The target is the ribosome maturation factor RimP C-terminal domain-containing protein of Aneurinibacillus migulanus, possibly one domain of it: MGFKKAHMNRMSSVFQSHIGKNVKIKTKDRKIHEGYIEKIDNENVYVAVPRTKKAEKKIKTNGNRFRRRHFTSTVVPLTSIGAFWLD

The starting binder is an antibody Fv: VH: EVQLLESGGGVVQPGGSLRLSCAASGFTFSSFIMNWVRQAPGRGLEWVSAISGSGGKTYYADSVKGRFTISRDNSKNTLYLQMNSLRAEDTAVYYCAKDFFNNGDDDGFGPFDYWGQGTLVTVSS VL: DIVMTQSPLSLPVTPGEPASISCRSSQSLETFFGMDYFDWYLQKPGQSPQLLIYLAHIRVSGVPDRFSGSGSGTDFTLKISRVEAEDVGVYYCMQSLQAPLTFGQGTRLEIK

Predicted structure:
């Protein structure tokens, strides 16, 4: 199964226009990446994800976004994305 | 500020012709697919035609294929719809609509983020 | 052609209360990357249509957050959490997966 260039362009455009906004990405292997969109290039979106260790009780609060100064940049290939939600 | 301004509507008899124009500004016109969408009085929306950024690919609804010709002049930032062999059922407000995504000549249509004010075409005896 | 079916076609609402509009497509609008090529428009009285939501759930910049879109595949919903007078008009769903692009019949939202 191939993918259309227009489809990839749409996803890239959406992420580009939402740099700095919160995103939740579910990859096709069902992993979840939730954080802020840092940047995007032709192949990847870069998500600033709160460091999972000492996020304290925020890990227990699924309804709230974590507001932390310590973020890890996570690279998510655009082709790996199965679904995403923007805030 | 993106602006789309349609013109060329009017009253014609069945079998007649009209040419609609849409003047575009506020964006890189040649980078976007452009569309015509119509709305008959008191009715819903119907997509009519689309043209690629370069003008090399054109698409038509079956109801207008063979009678309408979409074109663009990228040096004038203008979209056109040549309407021939007009029928009563072509009576509608015709909107110029810009594709939201910058797909240029790639496959992919809609959605439409900017619409003109529309120009009325009335086909009656 | 992909047929888009909206319900209800007429929706009287009391100001401040929620509203919900459904749209069903005759075939799945989901693409390879899980994006649904499905959009919502509002046509206010005497105006041209305006895009509210694209890719089923993404609000256009400037659209109030009381509007939300959801659904996937063939079933989609637009919700307005608290209807205001400026929300009056006809709401159209549209599929943007393939030509011919097709719209639902429209849902007329009115304040009662």
């Amino acid at each position: 199964m191939g993918f259309k260039k227009a489809h990839m362009n749409r996803m890239s455009s959406v992420f580009q226009s939402h740099i700095g906004k919160n995103v939740k990405i579910k990859t096709k292997d069902r992993k979840i990446h939730e954080g802020y969109i840092e940047k995007i290039d032709n192949e990847n979106v870069y998500v600033a994800v709160p460091r999972t260790k000492k996020a304290e009780k925020k890990i227990k609060t699924n309804g709230n976004r974590f507001r932390r100064r310590h973020f890890t940049s996570t690279v998510v290939p655009l082709t790996s994305i199965g679904a995403f939600w923007l805030d | 500020e993106v602006q789309l301004l349609e013109s060329g509507g009017g009253v014609v008899q069945p079998g007649g012709s009209l040419r609609l124009s849409c003047a575009a500004s506020g964006f890189t016109f040649s980078s976007f697919i452009m569309n015509w969408v119509r709305q008959a009085p008191g009715r819903g929306l119907e997509w009519v035609s689309a043209i690629s950024g370069s003008g090399g690919k054109t698409y038509y609804a079956d109801s207008v294929k063979g009678r309408f010709t979409i074109s663009r002049d990228n040096s004038k930032n203008t979209l056109y719809l040549q309407m021939n062999s007009l029928r009563a059922e072509d009576t509608a407000v015709y909107y110029c609509a810009k594709d939201f995504f910058n797909n240029g000549d790639d496959d992919g249509f809609g959605p439409f983020d900017y619409w003109g004010q529309g120009t009325l075409v009335t086909v009656s005896s | 052609d992909i047929v888009m079916t909206q319900s209800p076609l007429s929706l009287p609402v009391t100001p401040g209360e929620p509203a919900s509009i459904s749209c069903r497509s005759s075939q799945s609008l989901e693409t390879f990357f899980g994006m649904d090529y499905f959009d919502w428009y509002l046509q206010k009285p005497g105006q041209s249509p305006q895009l509210l939501i694209y890719l089923a759930h993404i609000r256009v910049s400037g659209v109030p957050d009381r509007f939300s879109g959801s659904g996937s595949g063939t079933d989609f919903t637009l919700k307005i959490s608290r209807v205001e007078a400026e929300d009056v008009g006809v709401y159209y769903c549209m599929q943007s997966l393939q030509a011919p692009l097709t719209f639902g019949q429209g849902t007329r939202l009115e304040i009662k």

Heavy- and light-chain residues carry the prefixes H: and L:, and target residues carry none. Numbering is sequential along each chain and follows no antibody scheme. All structures and effects described here come from a predictive model rather than from measurement, and real binding may differ.

The site combines a helical stretch of the target, from Phe3 to His18, with the segment from Leu78 to Asp87. At the start, CDR-H3 meets Asn9, Arg10, Ser13 and Val14, CDR-L1 gathers around His7 and Met11, and CDR-L2 reaches the strand bearing Phe84, Trp85 and Leu86.

## Design 1

The predicted effect of L:p.Ser96Asn on binding is essentially null. Serine and asparagine at this CDR-L3 position both merely graze Arg10, and although H:Asn103 gains contact with Ala6, the starting design remains the current lead.

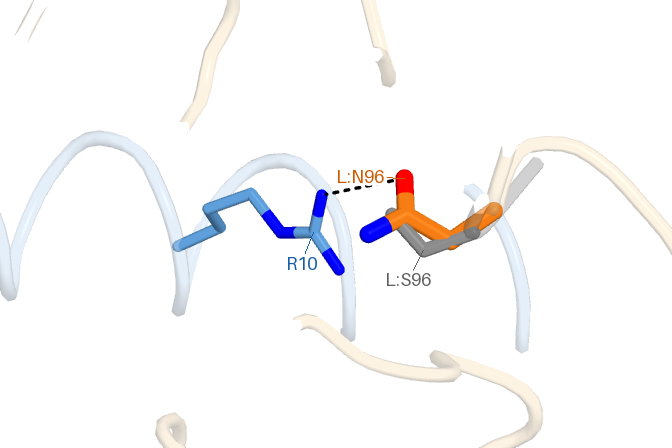
L:p.Ser96Asn beside Arg10, with the old side chain gray, the new one orange and target residues blue. These views use one predicted model apiece and draw its polar contacts as dashes; the text counts only contacts that most of the models share.

## Design 2

The H:p.Asn103Tyr/H:p.Asp106Tyr variant should bind less tightly than the current lead. In CDR-H3, H:Asn103 hydrogen-bonds to Asn9, while H:Asp106 lies at the fringe of Lys5 and Ala6. Two aromatic rings may be hard to accommodate here, but the variant has no reliable pose to confirm this.

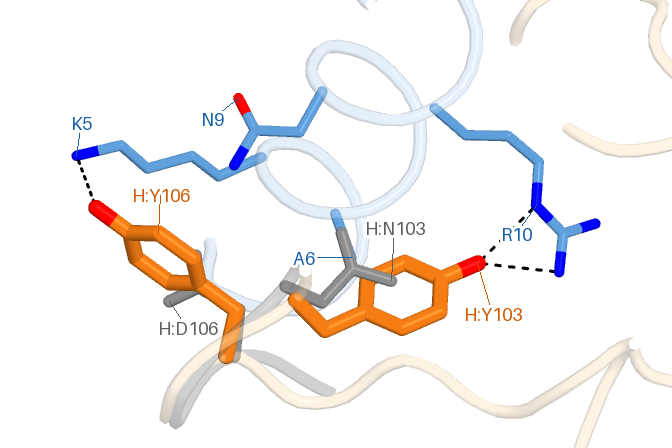
H:p.Asn103Tyr/H:p.Asp106Tyr with Lys5, Ala6, Asn9 and Arg10.

## Design 3

Modeled here is H:p.Phe101Tyr/H:p.Asn102Gln/H:p.Asn103Ile/H:p.Phe109Pro, which appears to impair binding. In the current lead, H:Phe101 rests against Arg10, Ser13 and Val14, the H:Asn102 backbone and H:Asn103 hydrogen-bond to Asn9, and the H:Phe109 backbone bonds to Arg10. The variant cannot be placed with confidence, and no single edit can be blamed.

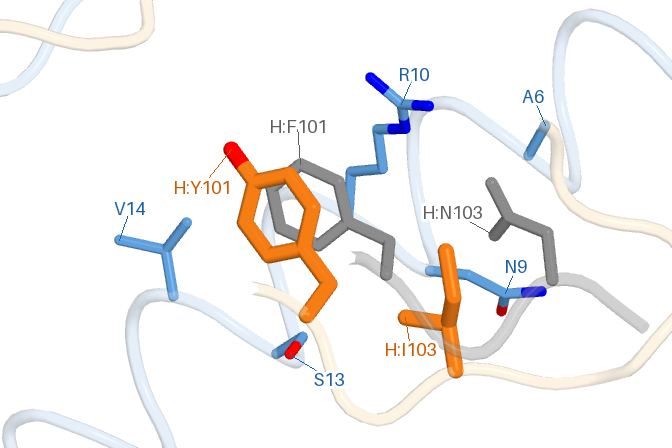
H:p.Phe101Tyr/H:p.Asn103Ile with Ala6, Asn9, Arg10, Ser13 and Val14.

## Design 4

What H:p.Phe101Ile is expected to produce is weaker binding. Isoleucine remains hydrophobic but lacks the flat ring that covers Arg10, Ser13 and Val14. Its own contacts are uncertain, yet the result suggests that hydrophobicity alone is not enough.

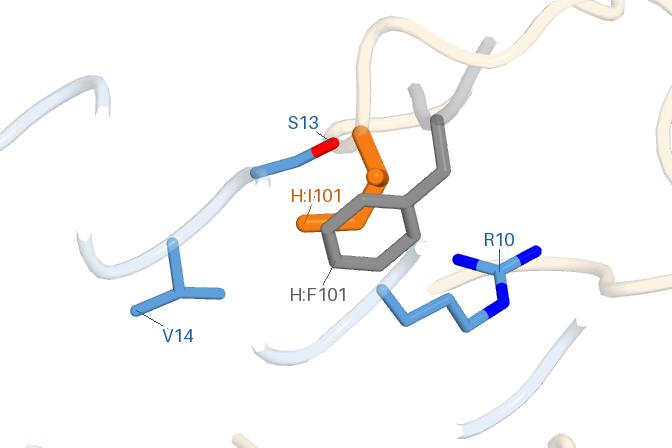
H:p.Phe101Ile with Arg10, Ser13 and Val14.

## Design 5

The computed effect of H:p.Phe100Met/L:p.Thr31Ala on binding is strongly favorable, and this variant becomes the current lead. Neither residue at H:100 makes a lasting target contact. In CDR-L1, L:Thr31 lies against His7, which alanine only brushes, while nearby L:Phe33 gains Ile81. The loops may settle differently, but the contacts hardly explain so large a gain, and neither edit is tested alone.

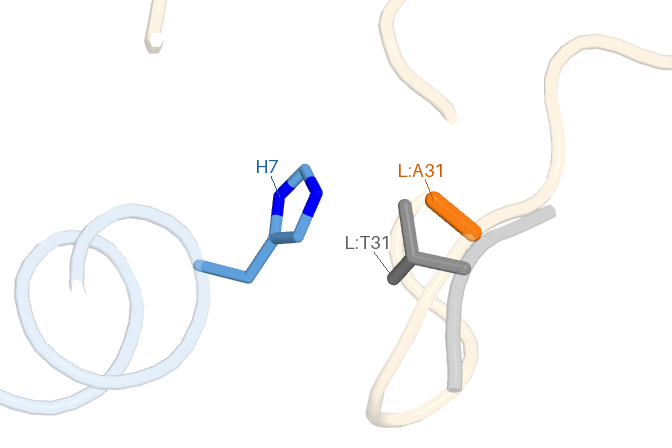
L:p.Thr31Ala beside His7.

## Design 6

The H:p.Phe101Thr/H:p.Asn103Leu/L:p.Phe33Ile/L:p.Met35Thr variant is expected to bind far less tightly than the current lead. It removes the H:Phe101 ring and the H:Asn103 amide, together with two CDR-L1 side chains that between them cover His7, Met8, Arg10, Met11, Ile81 and Phe84. No dependable pose emerges, plausibly because three of the replacements offer less nonpolar surface.

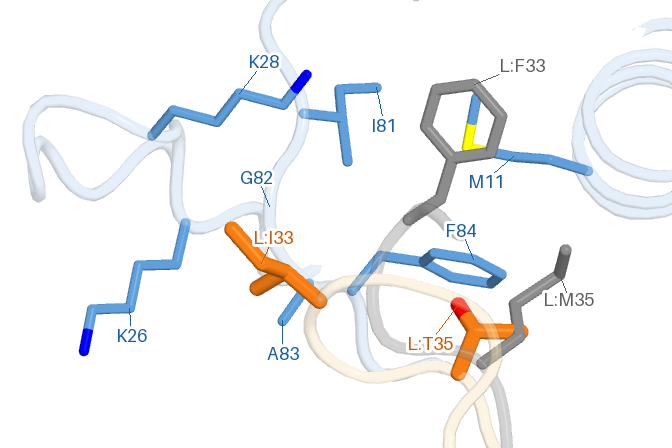
L:p.Phe33Ile/L:p.Met35Thr, overlaid on the earlier design's pose, with Met11, Ile81, Gly82 and Phe84.

## Design 7

In the model, L:p.Tyr54Leu appears to enhance binding, and it is carried forward. The framework tyrosine skims Val14 and His18, whereas leucine skims only Val14. Elsewhere H:Asn102 gains a hydrogen bond to Asn9, but L:Phe32 loses its packing with Lys4, L:Met35 with His7 and L:Ile58 with Val14. These mixed changes leave the improvement unexplained.

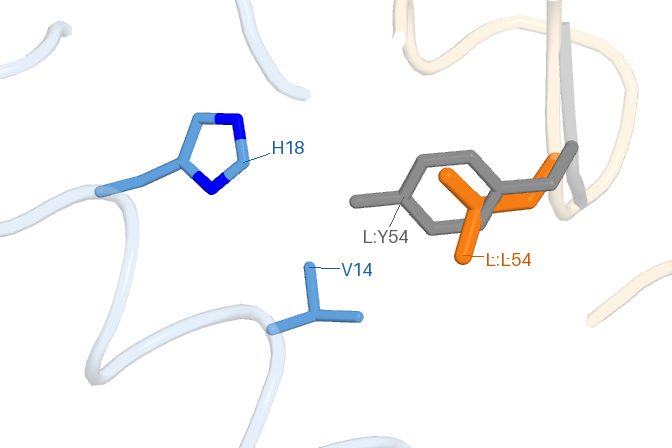
L:p.Tyr54Leu with Val14 and His18.

## Design 8

What H:p.Gly108Leu/L:p.Met35Leu/L:p.Asp36Gln/L:p.Leu54Tyr produces is tighter predicted binding. The variant becomes the current lead, with tyrosine restored at L:54, lightly touching Val14, Ser17 and His18.

Where glycine in CDR-H3 scarcely reaches Ala6 and Arg10, H:Leu108 packs against both and against His7. L:Leu35 keeps methionine's contact with Phe84 but exchanges Arg10 and Met11 for His7, and L:36 has no stable contact before or after. L:Phe32 regains Lys4, while H:Asn102 and H:Asn103 lose hydrogen bonds to Asn9 and the latter also leaves Ala6. New nonpolar packing on the helix may outweigh these losses, though the four edits cannot be separated.

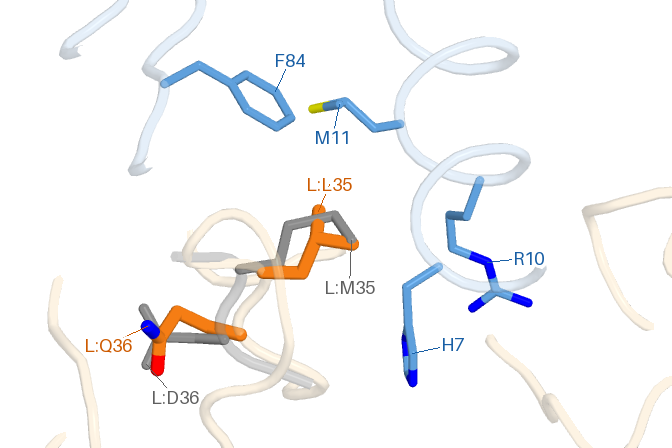
L:p.Met35Leu/L:p.Asp36Gln with His7, Arg10, Met11 and Phe84.

## Design 9

For H:p.Phe101Glu, the predicted effect on binding is strongly unfavorable. Glutamate stays against Arg10, forms a salt bridge with it and hydrogen-bonds to Ser13, but the ring's packing on Ser13 and Val14 disappears. L:Leu35 also gains Met11, and L:Phe33 loses Ile81. The new polar bonds probably repay neither the lost packing nor the cost of stripping water from a carboxylate.

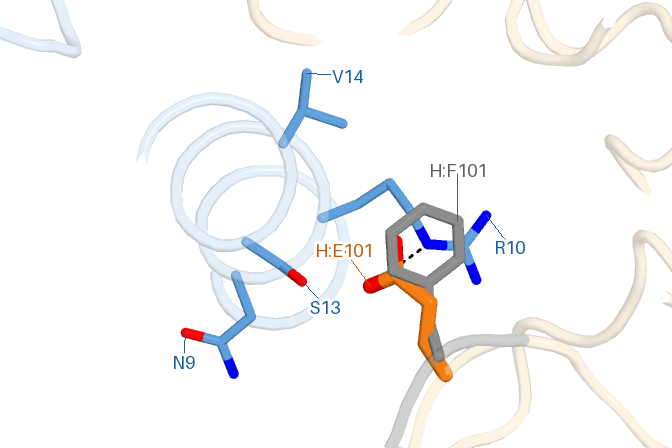
H:p.Phe101Glu with Asn9, Arg10, Ser13 and Val14.

## Design 10

The H:p.Phe109Ile/L:p.Tyr37Arg variant should bind about as well as the current lead, which is retained. Arginine preserves the hydrogen bond from L:37 in CDR-L1 to His7, but gives up tyrosine's packing on His7 and Arg10 and brings a like charge near Arg10. The backbone bond to Arg10 passes from H:109 to H:Leu108, perhaps cushioning the change, and L:Phe33 loses Ile81.

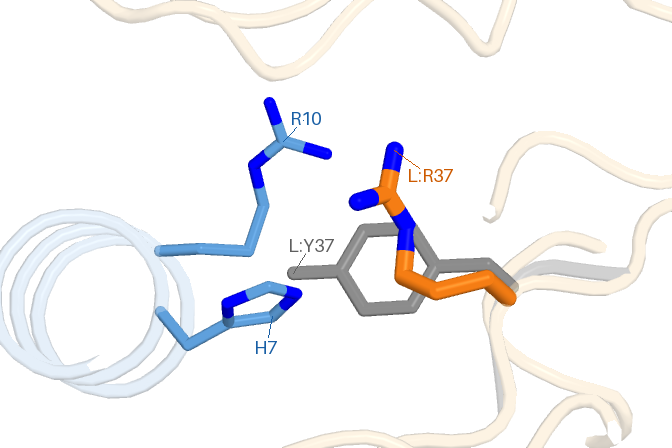
L:p.Tyr37Arg with His7 and Arg10.

## Design 11

Modeled in this case is H:p.Phe101Ile/L:p.Phe33Tyr/L:p.Tyr37Phe/L:p.Leu55Gln, which appears to impair binding severely. The edits add a hydroxyl to the ring facing Met8, Met11 and Ile81, remove one from the residue that bonds to His7, and make a CDR-L2 contact with Arg10 polar. Without a trustworthy pose their shares are unknown, although the H:101 edit is unfavorable alone in design 4.

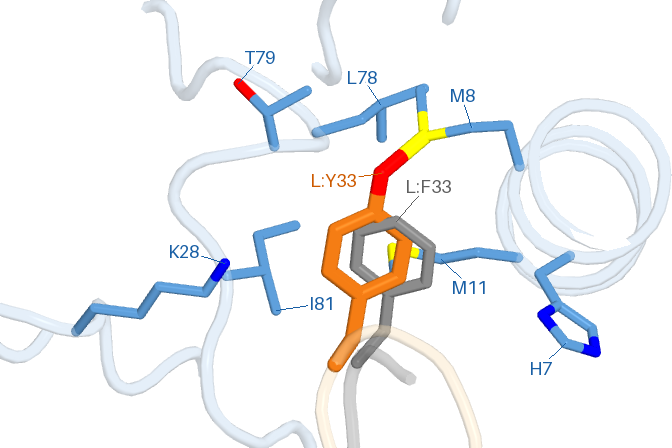
L:p.Phe33Tyr with His7, Met8, Met11, Thr79 and Ile81.

## Design 12

What L:p.Tyr37His is predicted to produce is largely unaltered binding, so the current lead stands. Histidine keeps both the hydrogen bond and the packing with His7, but no longer lies against Arg10. H:Leu108 gains Phe3 and a backbone bond to Arg10, while L:Phe33 loses Ile81. As in design 10, packing between L:37 and Arg10 seems dispensable.

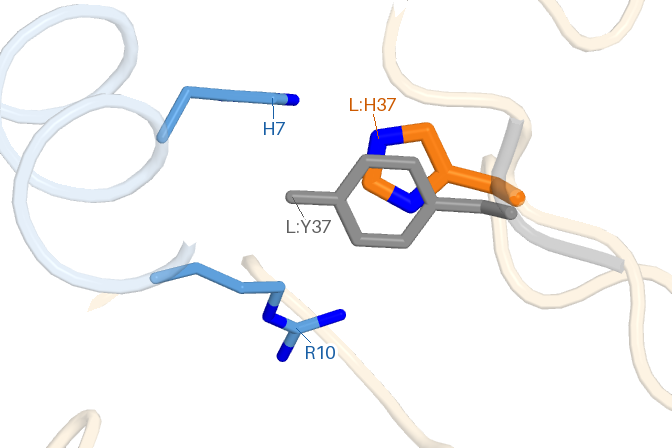
L:p.Tyr37His with His7 and Arg10.

## Design 13

The computed effect of H:p.Leu108Ile/L:p.Leu35Lys on binding is highly unfavorable. Both leucines touch His7, with H:Leu108 also covering Ala6 and Arg10, and L:Leu35 covering Phe84. The new arrangement is uncertain. Lysine may be ill suited to a nonpolar patch near Arg10, and isoleucine's branch close to the backbone could also disturb CDR-H3.

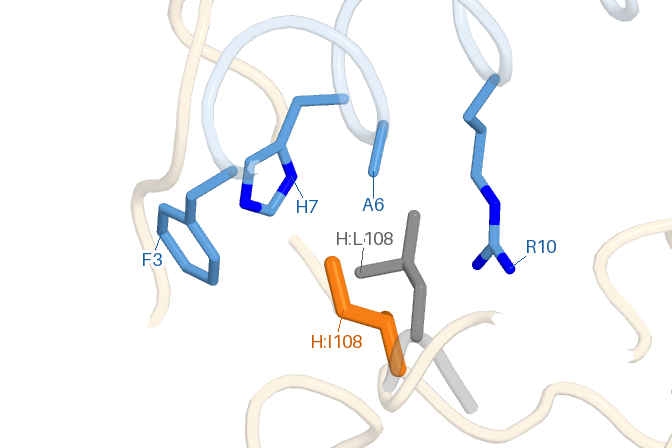
H:p.Leu108Ile, overlaid on the earlier design's pose, with Phe3, Ala6, His7 and Arg10.

## Design 14

The L:p.Leu35Ser variant is expected to bind less tightly than the current lead. Leucine packs against His7 and Phe84, whereas serine only just reaches Phe84. L:Leu55 gains Val14, but L:Phe33 loses Ile81 and the hydrogen bond between the backbones of L:Gly34 and Gly82 disappears. A larger nonpolar side chain here may therefore help hold CDR-L1 against the target's strand.

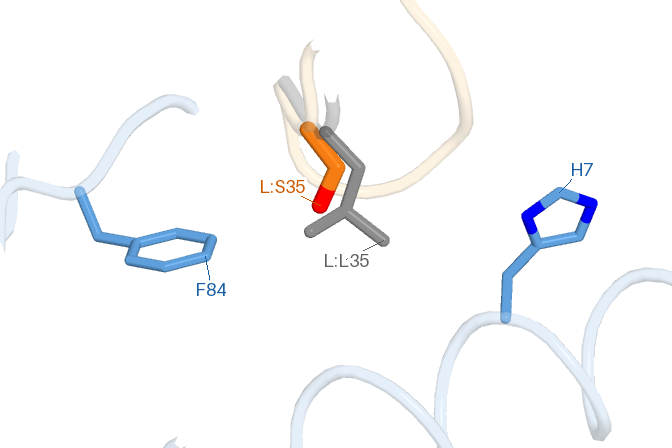
L:p.Leu35Ser with His7 and Phe84.

## Design 15

As modeled, H:p.Leu108Ala/L:p.Arg59Pro appears to impair binding. Alanine makes a backbone hydrogen bond to Arg10 but lacks leucine's packing on Ala6, His7 and Arg10. In CDR-L2, proline gives up a marginal contact with Asp87. Lost packing is a plausible cause, though proline's constraint on the backbone may contribute.

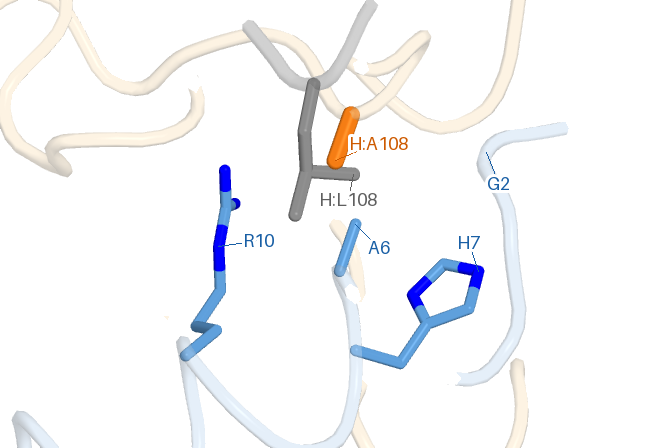
H:p.Leu108Ala with Gly2, Ala6, His7 and Arg10.

## Design 16

What L:p.Leu35Asn/L:p.Tyr37Lys produces is much weaker predicted binding. The outgoing residues jointly engage His7, Arg10 and Phe84, and their replacements cannot be positioned reliably. Since serine is unfavorable at L:35 and arginine is tolerated at L:37 in design 10, the polar asparagine is a reasonable suspect, but lysine need not behave like arginine.

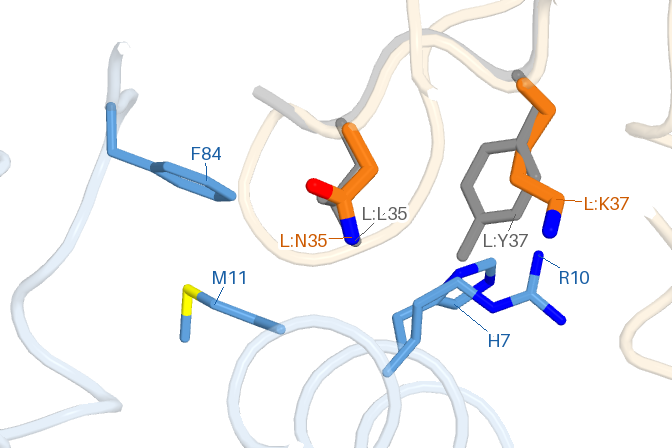
L:p.Leu35Asn/L:p.Tyr37Lys, overlaid on the earlier design's pose, with His7, Arg10, Met11 and Phe84.

## Design 17

For H:p.Gly110Val/L:p.Phe32Asn/L:p.Phe33Val/L:p.Tyr37Leu, the expected effect on binding is strongly unfavorable. CDR-L1 loses three rings that together span Phe3, Lys4, His7, Met8, Arg10, Met11, Thr79 and Ile81, and valine adds bulk where the H:Gly110 backbone bonds to Arg10. Either change could matter, and the model settles on no credible pose.

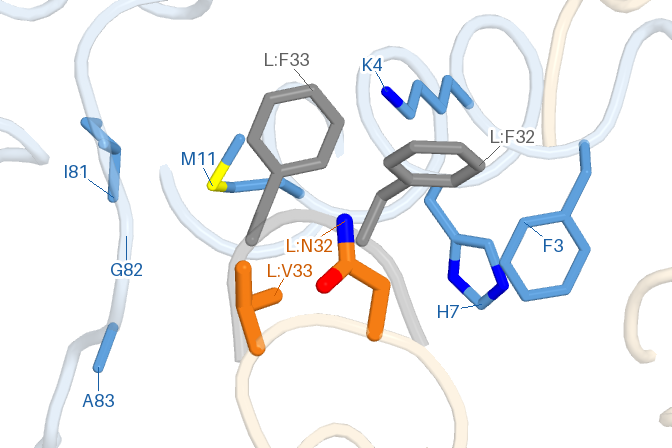
L:p.Phe32Asn/L:p.Phe33Val with Phe3, Lys4, His7, Met11 and Ile81.

## The resulting interface

The best design overall is design 8: VH: EVQLLESGGGVVQPGGSLRLSCAASGFTFSSFIMNWVRQAPGRGLEWVSAISGSGGKTYYADSVKGRFTISRDNSKNTLYLQMNSLRAEDTAVYYCAKDMFNNGDDDLFGPFDYWGQGTLVTVSS VL: DIVMTQSPLSLPVTPGEPASISCRSSQSLEAFFGLQYFDWYLQKPGQSPQLLIYLAHIRVSGVPDRFSGSGSGTDFTLKISRVEAEDVGVYYCMQSLQAPLTFGQGTRLEIK

It differs from the start by H:p.Phe100Met/H:p.Gly108Leu/L:p.Thr31Ala/L:p.Met35Leu/L:p.Asp36Gln. Its interface is modeled with confidence, and its predicted binding is far better than that of the starting design.

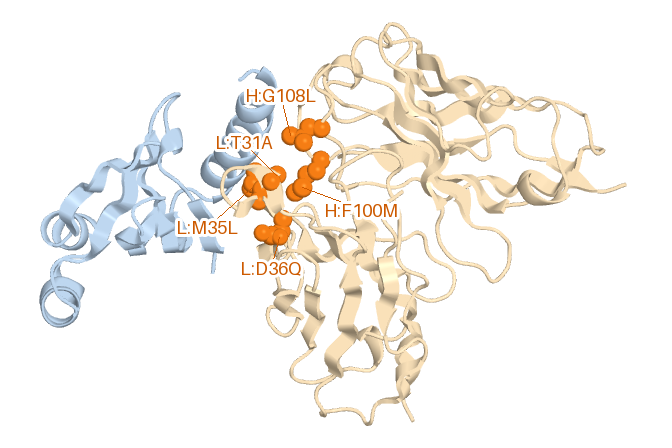
The whole final complex, with the target pale blue, the binder pale orange and side chains that differ from the start as orange spheres.

The predictions favor broad aromatic and aliphatic packing on the target's helix around His7 and Arg10, extending onto the strand at Phe84. Single edits give the clearest support to phenylalanine at H:101 and a sizeable nonpolar residue such as leucine at L:35. Combined edits suggest keeping leucine at H:108, phenylalanines at L:32 and L:33, and the pairing of H:Met100 with L:Ala31.

Hydrogen bonds complete the modeled interface, linking the H:109 and H:110 backbones to Arg10, L:Gly34 to Gly82, and L:His57 to the Leu86 backbone. L:37 accepts some variety, with every tolerated residue keeping a hydrogen bond to His7. The predictions argue against small polar or charged residues at L:35, against removing several CDR-L1 rings at once, and against giving up the H:101 ring, even for a salt bridge to Arg10.